Designing a nanobody against a bacterial endonuclease domain-containing protein

A surface that mixes greasy side chains, charges and strand backbone poses a chemical problem: a binder must cover the nonpolar parts without leaving polar groups cut off from water and unpaired. The target here, a bacterial endonuclease domain-containing protein, presents such a surface, with strands flanked by helices.

Target sequence: MPERLTPLARRLRREATHAERKVWNMLRERPLGFKFRRQQPVEGHIAEFACSEVKLIIEVDGGQHFENAEDDARTLKLEAAGRTVIRFWNIDVHEAMDGVYDQVADALRALQHVQQPPHPEDGFQE

Starting nanobody: QVQLVESGGGLVQAGGSLRLSCAASGSISRISFAGWYRQAPGKQRELVAAILSNGNIYYADSVKGRFTLSRDNAKNTVYLQMNSLKPEDTAVYYCNVLSYGVYWGQGTQVTVSS

Predicted starting complex, target first:
């Protein structure tokens, strides 16, 4: 049985794959020293990009969905497991990649801080 | 699609208070990250405060003890209460929300006069 994609579906897959490559090319250089893995199993799901050190998941989305109830349910499960999920639209990756880098760097800095709970004896430390 | 509406900025005397609001409209199911950034003239944009999906809150050292970040999930709104304001807090403040996508507000000016 041949598997056929419409011409539009094939184009959208190529554009999504290209955006994923752009993001990976940035992430593999270890922004702020953090290591990312591709296609990482996380709590019964496959994360496109994951940094386990700060429990960050990054995903790139084509942006054609009106309601993303299934994506919302997936995000809720990952967040319940202690993960932070950041999503970028393909268009932002293609047209505003510097902004994507800045967002990832800002998230890593924030998550690094919140992964260092206060010293129990002091009660007021970072 | 989500739109962010910022409000609450303005001119205030040193030692005063302001409360910034960032209301998210549209279909927003869960906030993974909500934060306030600021950029003063001639300086780089910096993260001021953020709240994460696990409930943890980050504050920059320069604002700890003076600023309080809070969230009203029923209104899809994030607040930044800014007390004991200093001239060094003068900047354009930007709201950033990560939910399904990445959203930025247009910015609101905060000016603290000495």

All structures and effects on binding below are computed estimates, and none has been tested by experiment. Numbering is sequential along each chain and follows no antibody scheme. Residues belong to the nanobody unless marked as the target's. Each mutant is compared with the parent, the best design so far.

1. Problem: In CDR1, Arg30 lies against target Leu76 and forms a salt bridge with target Glu79. In CDR3, Val102 touches target Phe88. Is Arg30Lys/Val102Ile predicted to be better, worse or a tie? Solution: Better, and it becomes the parent. Lys30 has no steady partner in this model, while Ile102 reaches target Phe88, Gly99, Val100 and Gln103. The hydrogen bond to target Glu79 passes from Ser32 to Ser53. Isoleucine's extra carbon may fill space between strand and helix, though neither mutation is tested alone.

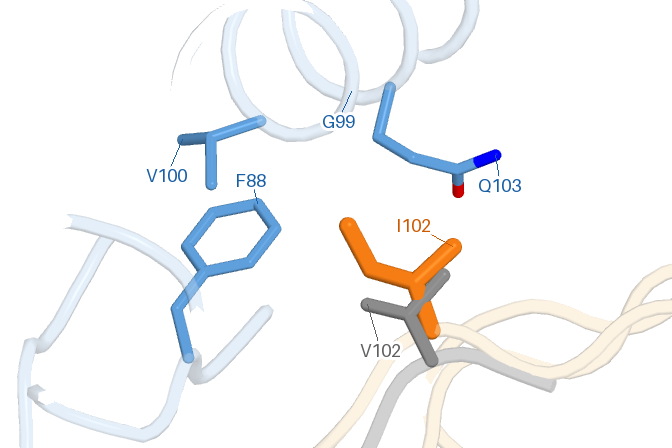
Val102Ile near target Phe88, Gly99, Val100 and Gln103, with the old binder laid onto the new pose, the old side chain gray, the new orange and target residues blue. Throughout, dashed lines are the polar contacts of just the one model drawn; the text counts only contacts that most of the models share.

2. Problem: In CDR2, Asn56 touches target Val114, while Tyr59 makes no lasting contact. Does Asn56Val/Tyr59Glu lose predicted affinity? Solution: No, it gains predicted affinity, and both mutations are carried forward. Val56 rests on target Ala110 and Leu111, although Tyr100 loses a backbone hydrogen bond to target Trp89. Valine plausibly suits this nonpolar stretch of helix better than an amide does, but Glu59 could also contribute.

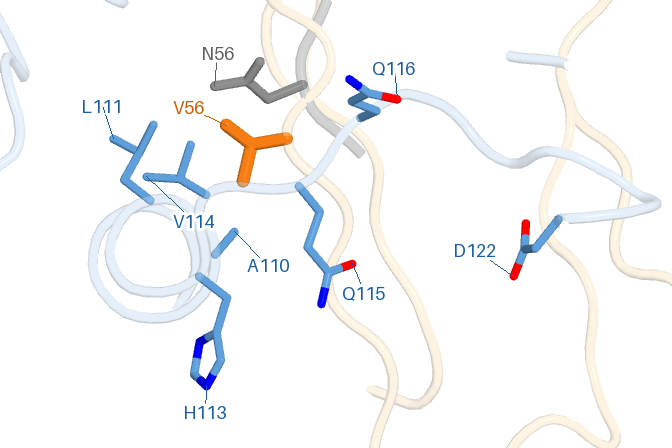
Asn56Val with target Ala110, Leu111, His113 and Val114.

3. Problem: Phe33 in CDR1 lies against target Asp106. Is Phe33Asn expected to bind worse? Solution: Yes, far worse in the model. Asn33 hydrogen-bonds to the backbone of target Val85, but Leu98 loses its hold on target Ile86 and Phe88. The ring probably supports the surrounding nonpolar packing in a way that a small polar group cannot.

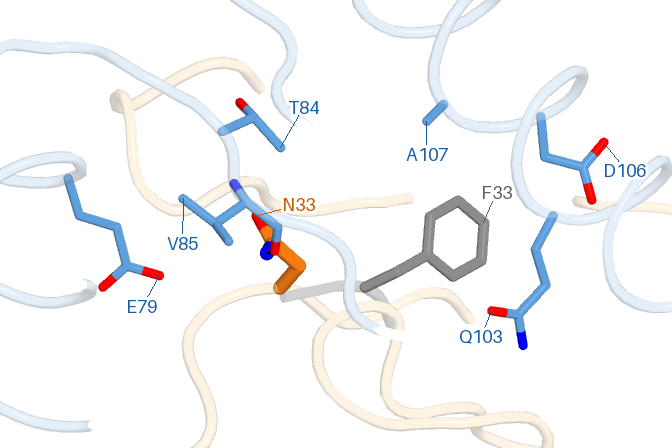
Phe33Asn with target Val85, Gln103 and Asp106.

4. Problem: Phe33 meets target Asp106, and Ile102 meets target Phe88 and Val100. Which prediction fits Phe33Ser/Ile102Ser: better, worse or tie? Solution: Worse, by a large margin. The nanobody adopts a different pose, with Ser33 touching target Trp89 and hydrogen-bonding to target Asp92, and Ser102 beside target Arg87. Removing both hydrophobic side chains likely takes away the shape that sets the original orientation.

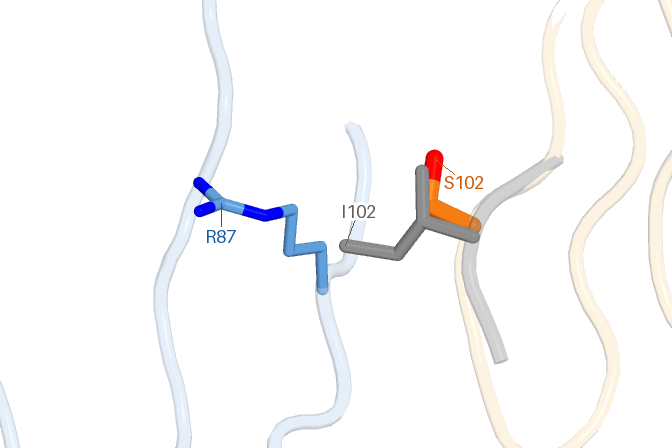
Ile102Ser with target Arg87, the old binder laid onto the new pose.

5. Problem: Neither Ile28 in CDR1 nor Tyr103 in CDR3 consistently touches the target. Does Ile28Val/Tyr103Ser lose modelled affinity? Solution: Yes, the predicted loss is large. The new residues make no steady contact either, so the contacts do not explain it. One or both original side chains may brace the nanobody's own loops.

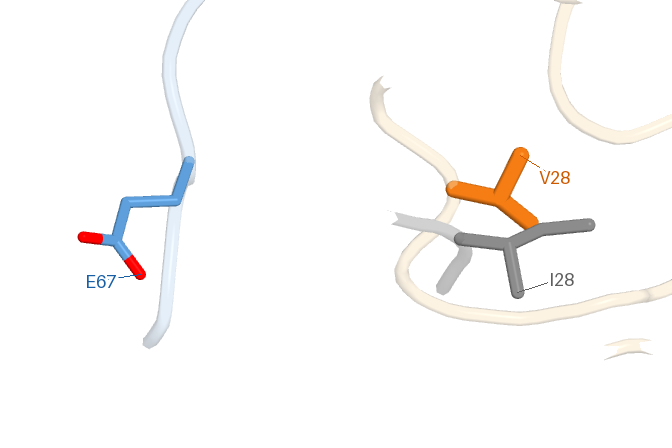
Ile28Val with target Glu67.

6. Problem: Ser32 in CDR1 only grazes target strand residues Val85 and Ile86. Is Ser32Arg predicted to bind worse? Solution: Yes, much worse. Arg32 forms a salt bridge with target Glu79 and touches target Ile86, but it also sits close to target Arg87. Repulsion between the positive charges, perhaps with crowding, appears to outweigh the new bridge.

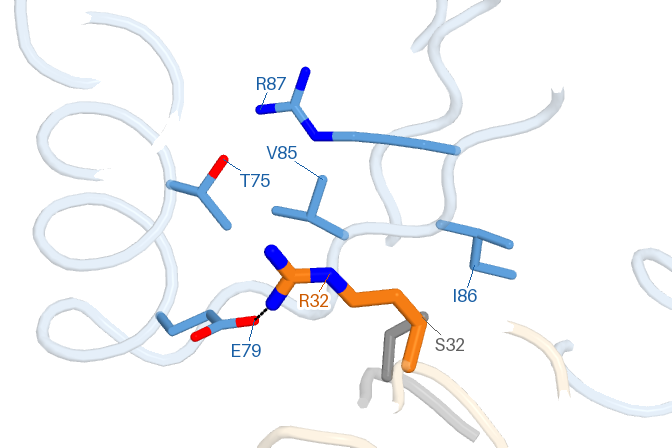
Ser32Arg with target Glu79, Ile86 and Arg87.

7. Problem: In CDR2, Leu52 contacts target Thr84 and Leu111, while Gly55 has no regular partner. Is Leu52His/Gly55Pro computed to be better, worse or a tie? Solution: Far worse. No reliable pose emerges, so there are no new contacts to interpret. Histidine may be too polar to replace leucine here, or proline may distort the loop.

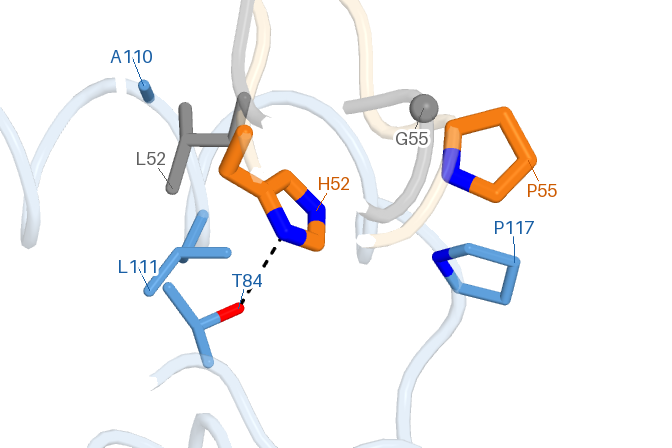
Leu52His/Gly55Pro with target Thr84, Ala110, Leu111 and Pro117.

8. Problem: Tyr100 in CDR3 lies against target Arg87 and Trp89, hydrogen-bonds to target Asp72 and, in this model of the parent, pairs backbones with target Trp89. Ile102 touches target Phe88 and Val100. Does Tyr100Asp/Ile102Phe lose predicted affinity? Solution: Yes, a great deal. Asp100 keeps contact and a backbone bond with target Trp89, and Phe102 touches target Phe88, Asp92, Gly99 and Gln103. Lys30 gains a salt bridge to target Asp72, but Phe33 leaves target Asp106. The larger ring may pry at the interface, or aspartate may be ill suited to the nearby target acids.

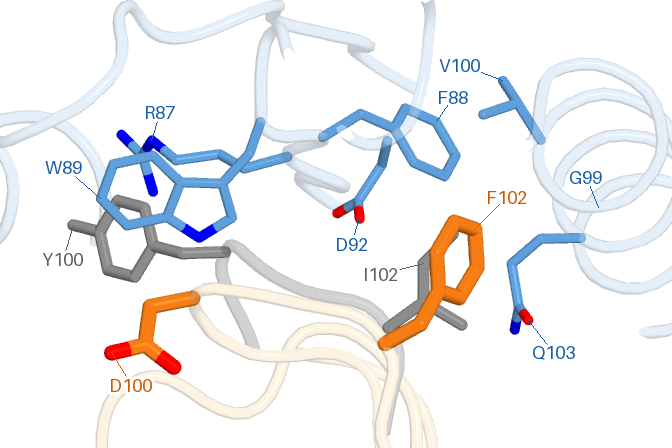
Tyr100Asp/Ile102Phe with target Arg87, Phe88, Trp89, Asp92 and Gln103.

9. Problem: Ser32 still makes only light contact with target Val85 and Ile86. Is Ser32Asp expected to bind worse? Solution: No, it is predicted to bind better, and it becomes the parent. Asp32 rests on target Ile86 and engages target Arg87 through both a salt bridge and a hydrogen bond to its backbone. Lys30 gains contact with target Thr75 and a backbone bond to target Arg87, while Tyr100 gains a hydrogen bond to target Asp71. Together with Ser32Arg, this suggests that position 32 does best by complementing the target's arginine.

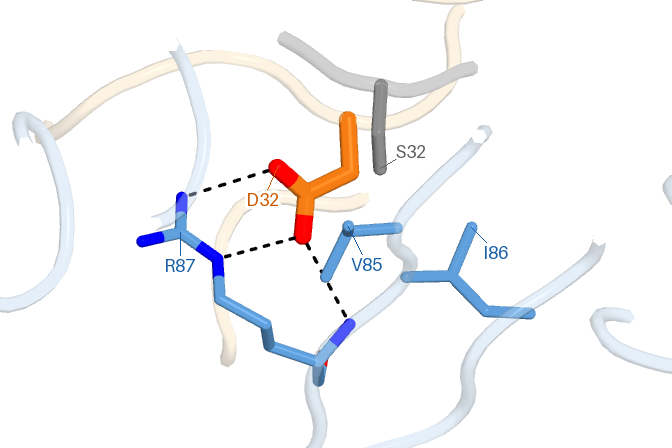
Ser32Asp with target Val85, Ile86 and Arg87.

10. Problem: Phe33 touches target Asp106. Tyr100 now contacts target Asp61, Arg87, Phe88 and Trp89, with hydrogen bonds to target Asp71 and the backbone of target Trp89. Is the forecast for Phe33Ser/Tyr100Glu better, worse or a tie? Solution: Much worse, with no dependable placement on the target. Losing the ring at 33 may be enough, as Phe33Asn suggests, and glutamate near the target's aspartates could add repulsion.

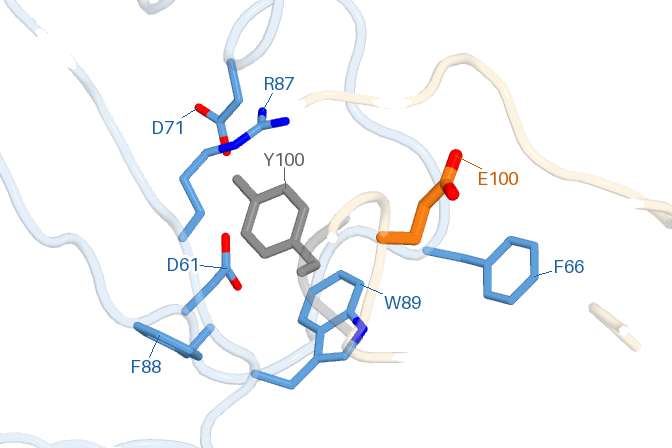
Tyr100Glu laid onto the parent's pose, with target Asp61, Asp71, Arg87 and Trp89.

11. Problem: Tyr100Gly removes the side chain from a residue that contacts target Asp61, Asp71 and Arg87 through Trp89. Does this mutant lose computed affinity? Solution: No, predicted affinity is roughly preserved, and the parent stays. Gly100 makes backbone-to-backbone hydrogen bonds with target Arg87 and Trp89, while Lys30 loses contact with target Leu76 and its backbone bond to target Arg87. Main-chain pairing seems central here, and glycine's flexibility may allow enough of it to offset the missing ring.

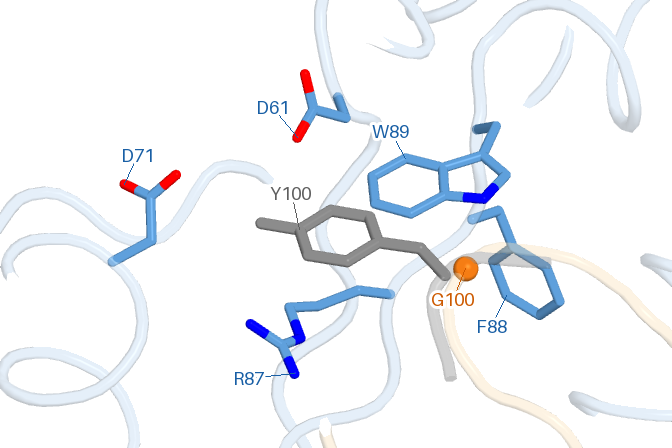
Tyr100Gly with target Asp61, Asp71, Arg87, Phe88 and Trp89.

12. Problem: Ser29 in CDR1 has no persistent target contact. Is Ser29Leu predicted to be better, worse or a tie? Solution: About a tie, so the parent keeps serine. Leu29 reaches target Trp89, and Tyr100 gains a hydrogen bond to target Arg87. However, Lys30 loses its backbone bond to that arginine and sits near its positive charge, while Asp32 approaches target Glu79. The new contacts and the like-charge encounters may cancel.

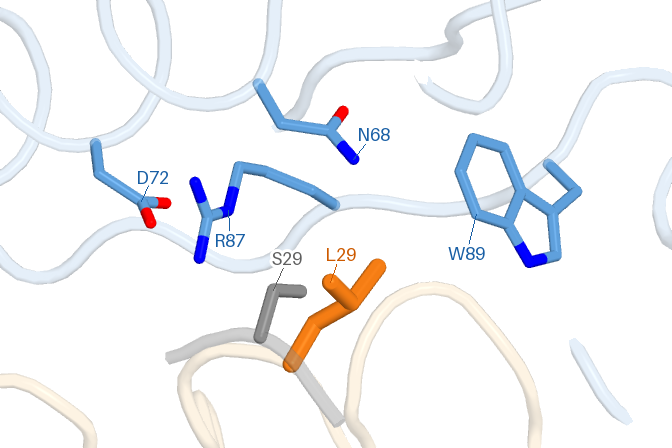
Ser29Leu with target Asn68, Asp72, Arg87 and Trp89.

13. Problem: Tyr100 lies along target Arg87 through Trp89, pairing with that strand's backbone and hydrogen-bonding to target Asp71. Is Tyr100Ile expected to bind worse? Solution: Yes, far worse in the prediction, which yields no trustworthy pose. Since glycine is tolerated, loss of the ring alone is an unlikely cause. Isoleucine branches next to the backbone and may hinder pairing while offering neither tyrosine's contacts nor glycine's freedom.

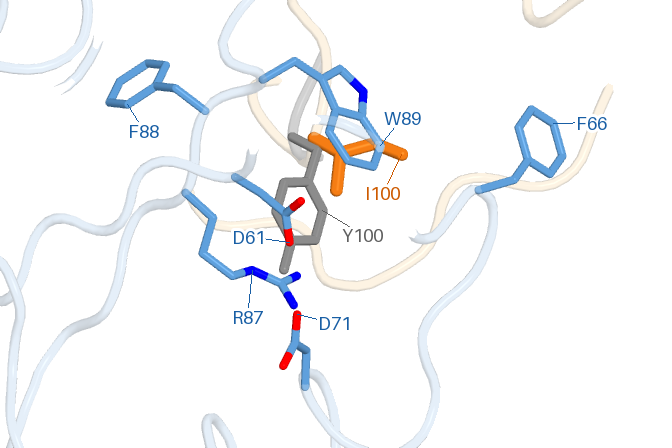
Tyr100Ile laid onto the parent's pose, with target Asp71, Arg87, Phe88 and Trp89.

14. Problem: In CDR3, Leu98 covers target Ile86 and Phe88, and Ile102 meets target Phe88, Gly99, Val100 and Gln103. Does Leu98Val/Ile102Val model as better, worse or a tie? Solution: Worse, by a wide margin. The pose shifts, leaving Val98 without a steady partner and Val102 brushing target Ala110 and Val114. Lys30 and Phe33 lose contacts too. The shorter side chains probably cannot fill the hydrophobic patch. Valine at 102 reaches target Phe88 in the starting design, which casts suspicion on Leu98Val without isolating it.

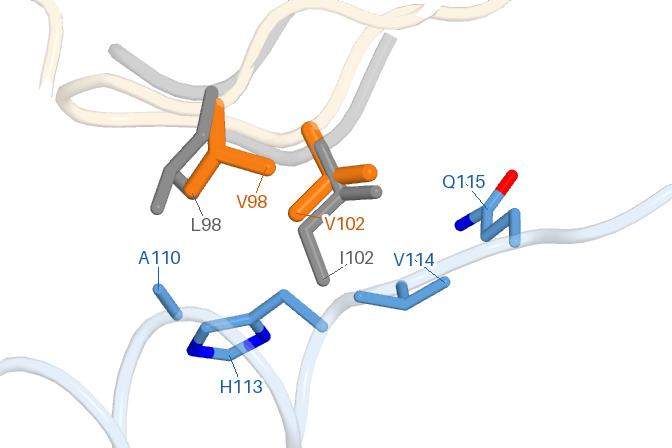
Leu98Val/Ile102Val with target Ala110, His113, Val114 and Gln115, the old binder laid onto the new pose.

15. Problem: Asn96 in CDR3 hydrogen-bonds to target Gln103, and Leu98 sits on target Ile86 and Phe88. Does Asn96Ser/Leu98Asp lose predicted affinity? Solution: Yes, heavily, and the model settles on no convincing complex. Burying a carboxylate against nonpolar residues is likely costly, and serine may be too short to keep the hydrogen bond. Their shares cannot be separated.

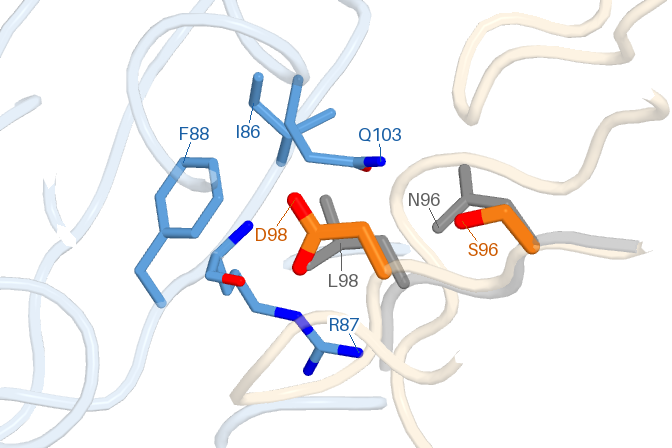
Asn96Ser/Leu98Asp laid onto the parent's pose, with target Ile86, Arg87, Phe88 and Gln103.

16. Problem: Gly101 in CDR3 just brushes target Trp89 and Asp92. Is Gly101Pro predicted to bind worse? Solution: Yes, much worse. Pro101 only grazes target Asp92, while Lys30 trades its contacts with target Thr75, Leu76 and Glu79 for a salt bridge to target Asp72. Proline restricts the backbone and removes an amide hydrogen, which may reshape CDR3 and disturb the seating of CDR1.

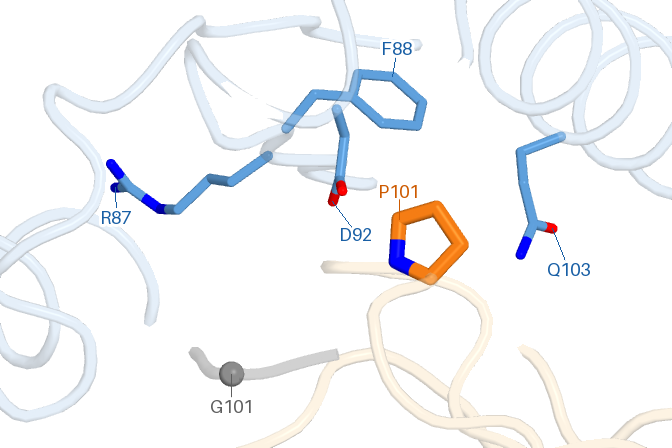
Gly101Pro with target Arg87, Phe88, Asp92 and Gln103, the old binder laid onto the new pose.

17. Problem: Ser29 has no regular partner, and Phe33 leans on target Asp106. Does Ser29Lys/Phe33His lose modelled affinity? Solution: Yes, the predicted loss is large. Lys29 reaches target Glu67, but His33 only skims target Gln103 and Asp106. Lys30 loses contact with target Thr75 and Leu76 and its backbone bond to target Arg87. A smaller, more polar ring may be a poor substitute for phenylalanine, though Lys29 could share the blame.

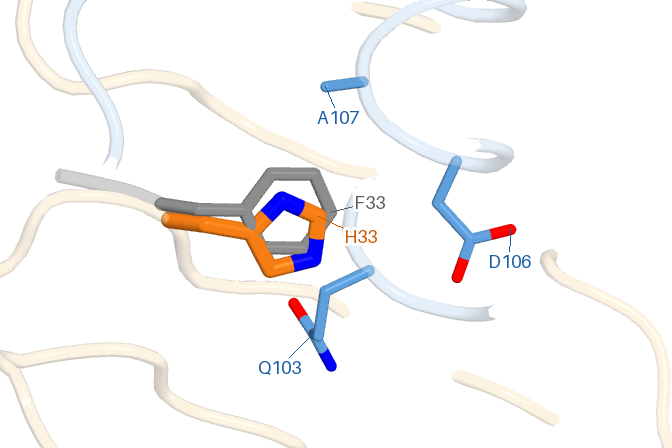
Phe33His with target Gln103, Asp106 and Ala107.

The best design overall is mutant 9, which carries Arg30Lys/Ser32Asp/Asn56Val/Tyr59Glu/Val102Ile. It is predicted to bind far better than the starting nanobody, and its interface is modelled with confidence.

Final sequence: QVQLVESGGGLVQAGGSLRLSCAASGSISKIDFAGWYRQAPGKQRELVAAILSNGVIYEADSVKGRFTLSRDNAKNTVYLQMNSLKPEDTAVYYCNVLSYGIYWGQGTQVTVSS

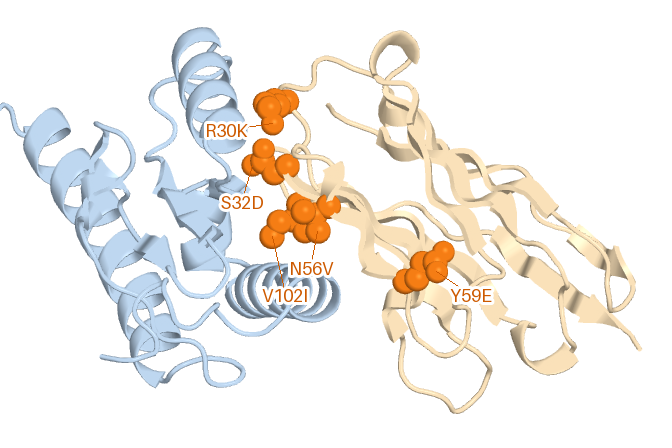
The whole final complex, with the target pale blue, the binder pale orange and side chains that differ from the start as orange spheres.

The predictions favor a binder that grips the target strand from Val85 to Trp89 through charge, backbone pairing and hydrophobic packing. Aspartate at 32, facing target Arg87, is the only gain traced to a single mutation. Leu98 and Ile102 provide aliphatic bulk around target Phe88, and phenylalanine is preferred at 33, beside target Asp106. Position 100 appears to need a residue that permits backbone pairing, with tyrosine and glycine about equal, and glycine is favored over proline at 101.

Around this core, the favored model places Val56 on target Leu111 and Val114, joins Lys30 to target Glu79 by a salt bridge, and hydrogen-bonds Asn96 to target Gln103 and framework Tyr37 to target Asp106. The individual worth of these contacts is untested.

The predictions disfavor arginine at 32, a small polar residue at 33, isoleucine at 100 and proline at 101. With less certainty, because the mutations come in pairs, they also argue against acids at 98 or 100, shrinking 98, resizing 102, changing Leu52 and Gly55, and trimming Ile28 and Tyr103, even though these last two make no steady contact with the target.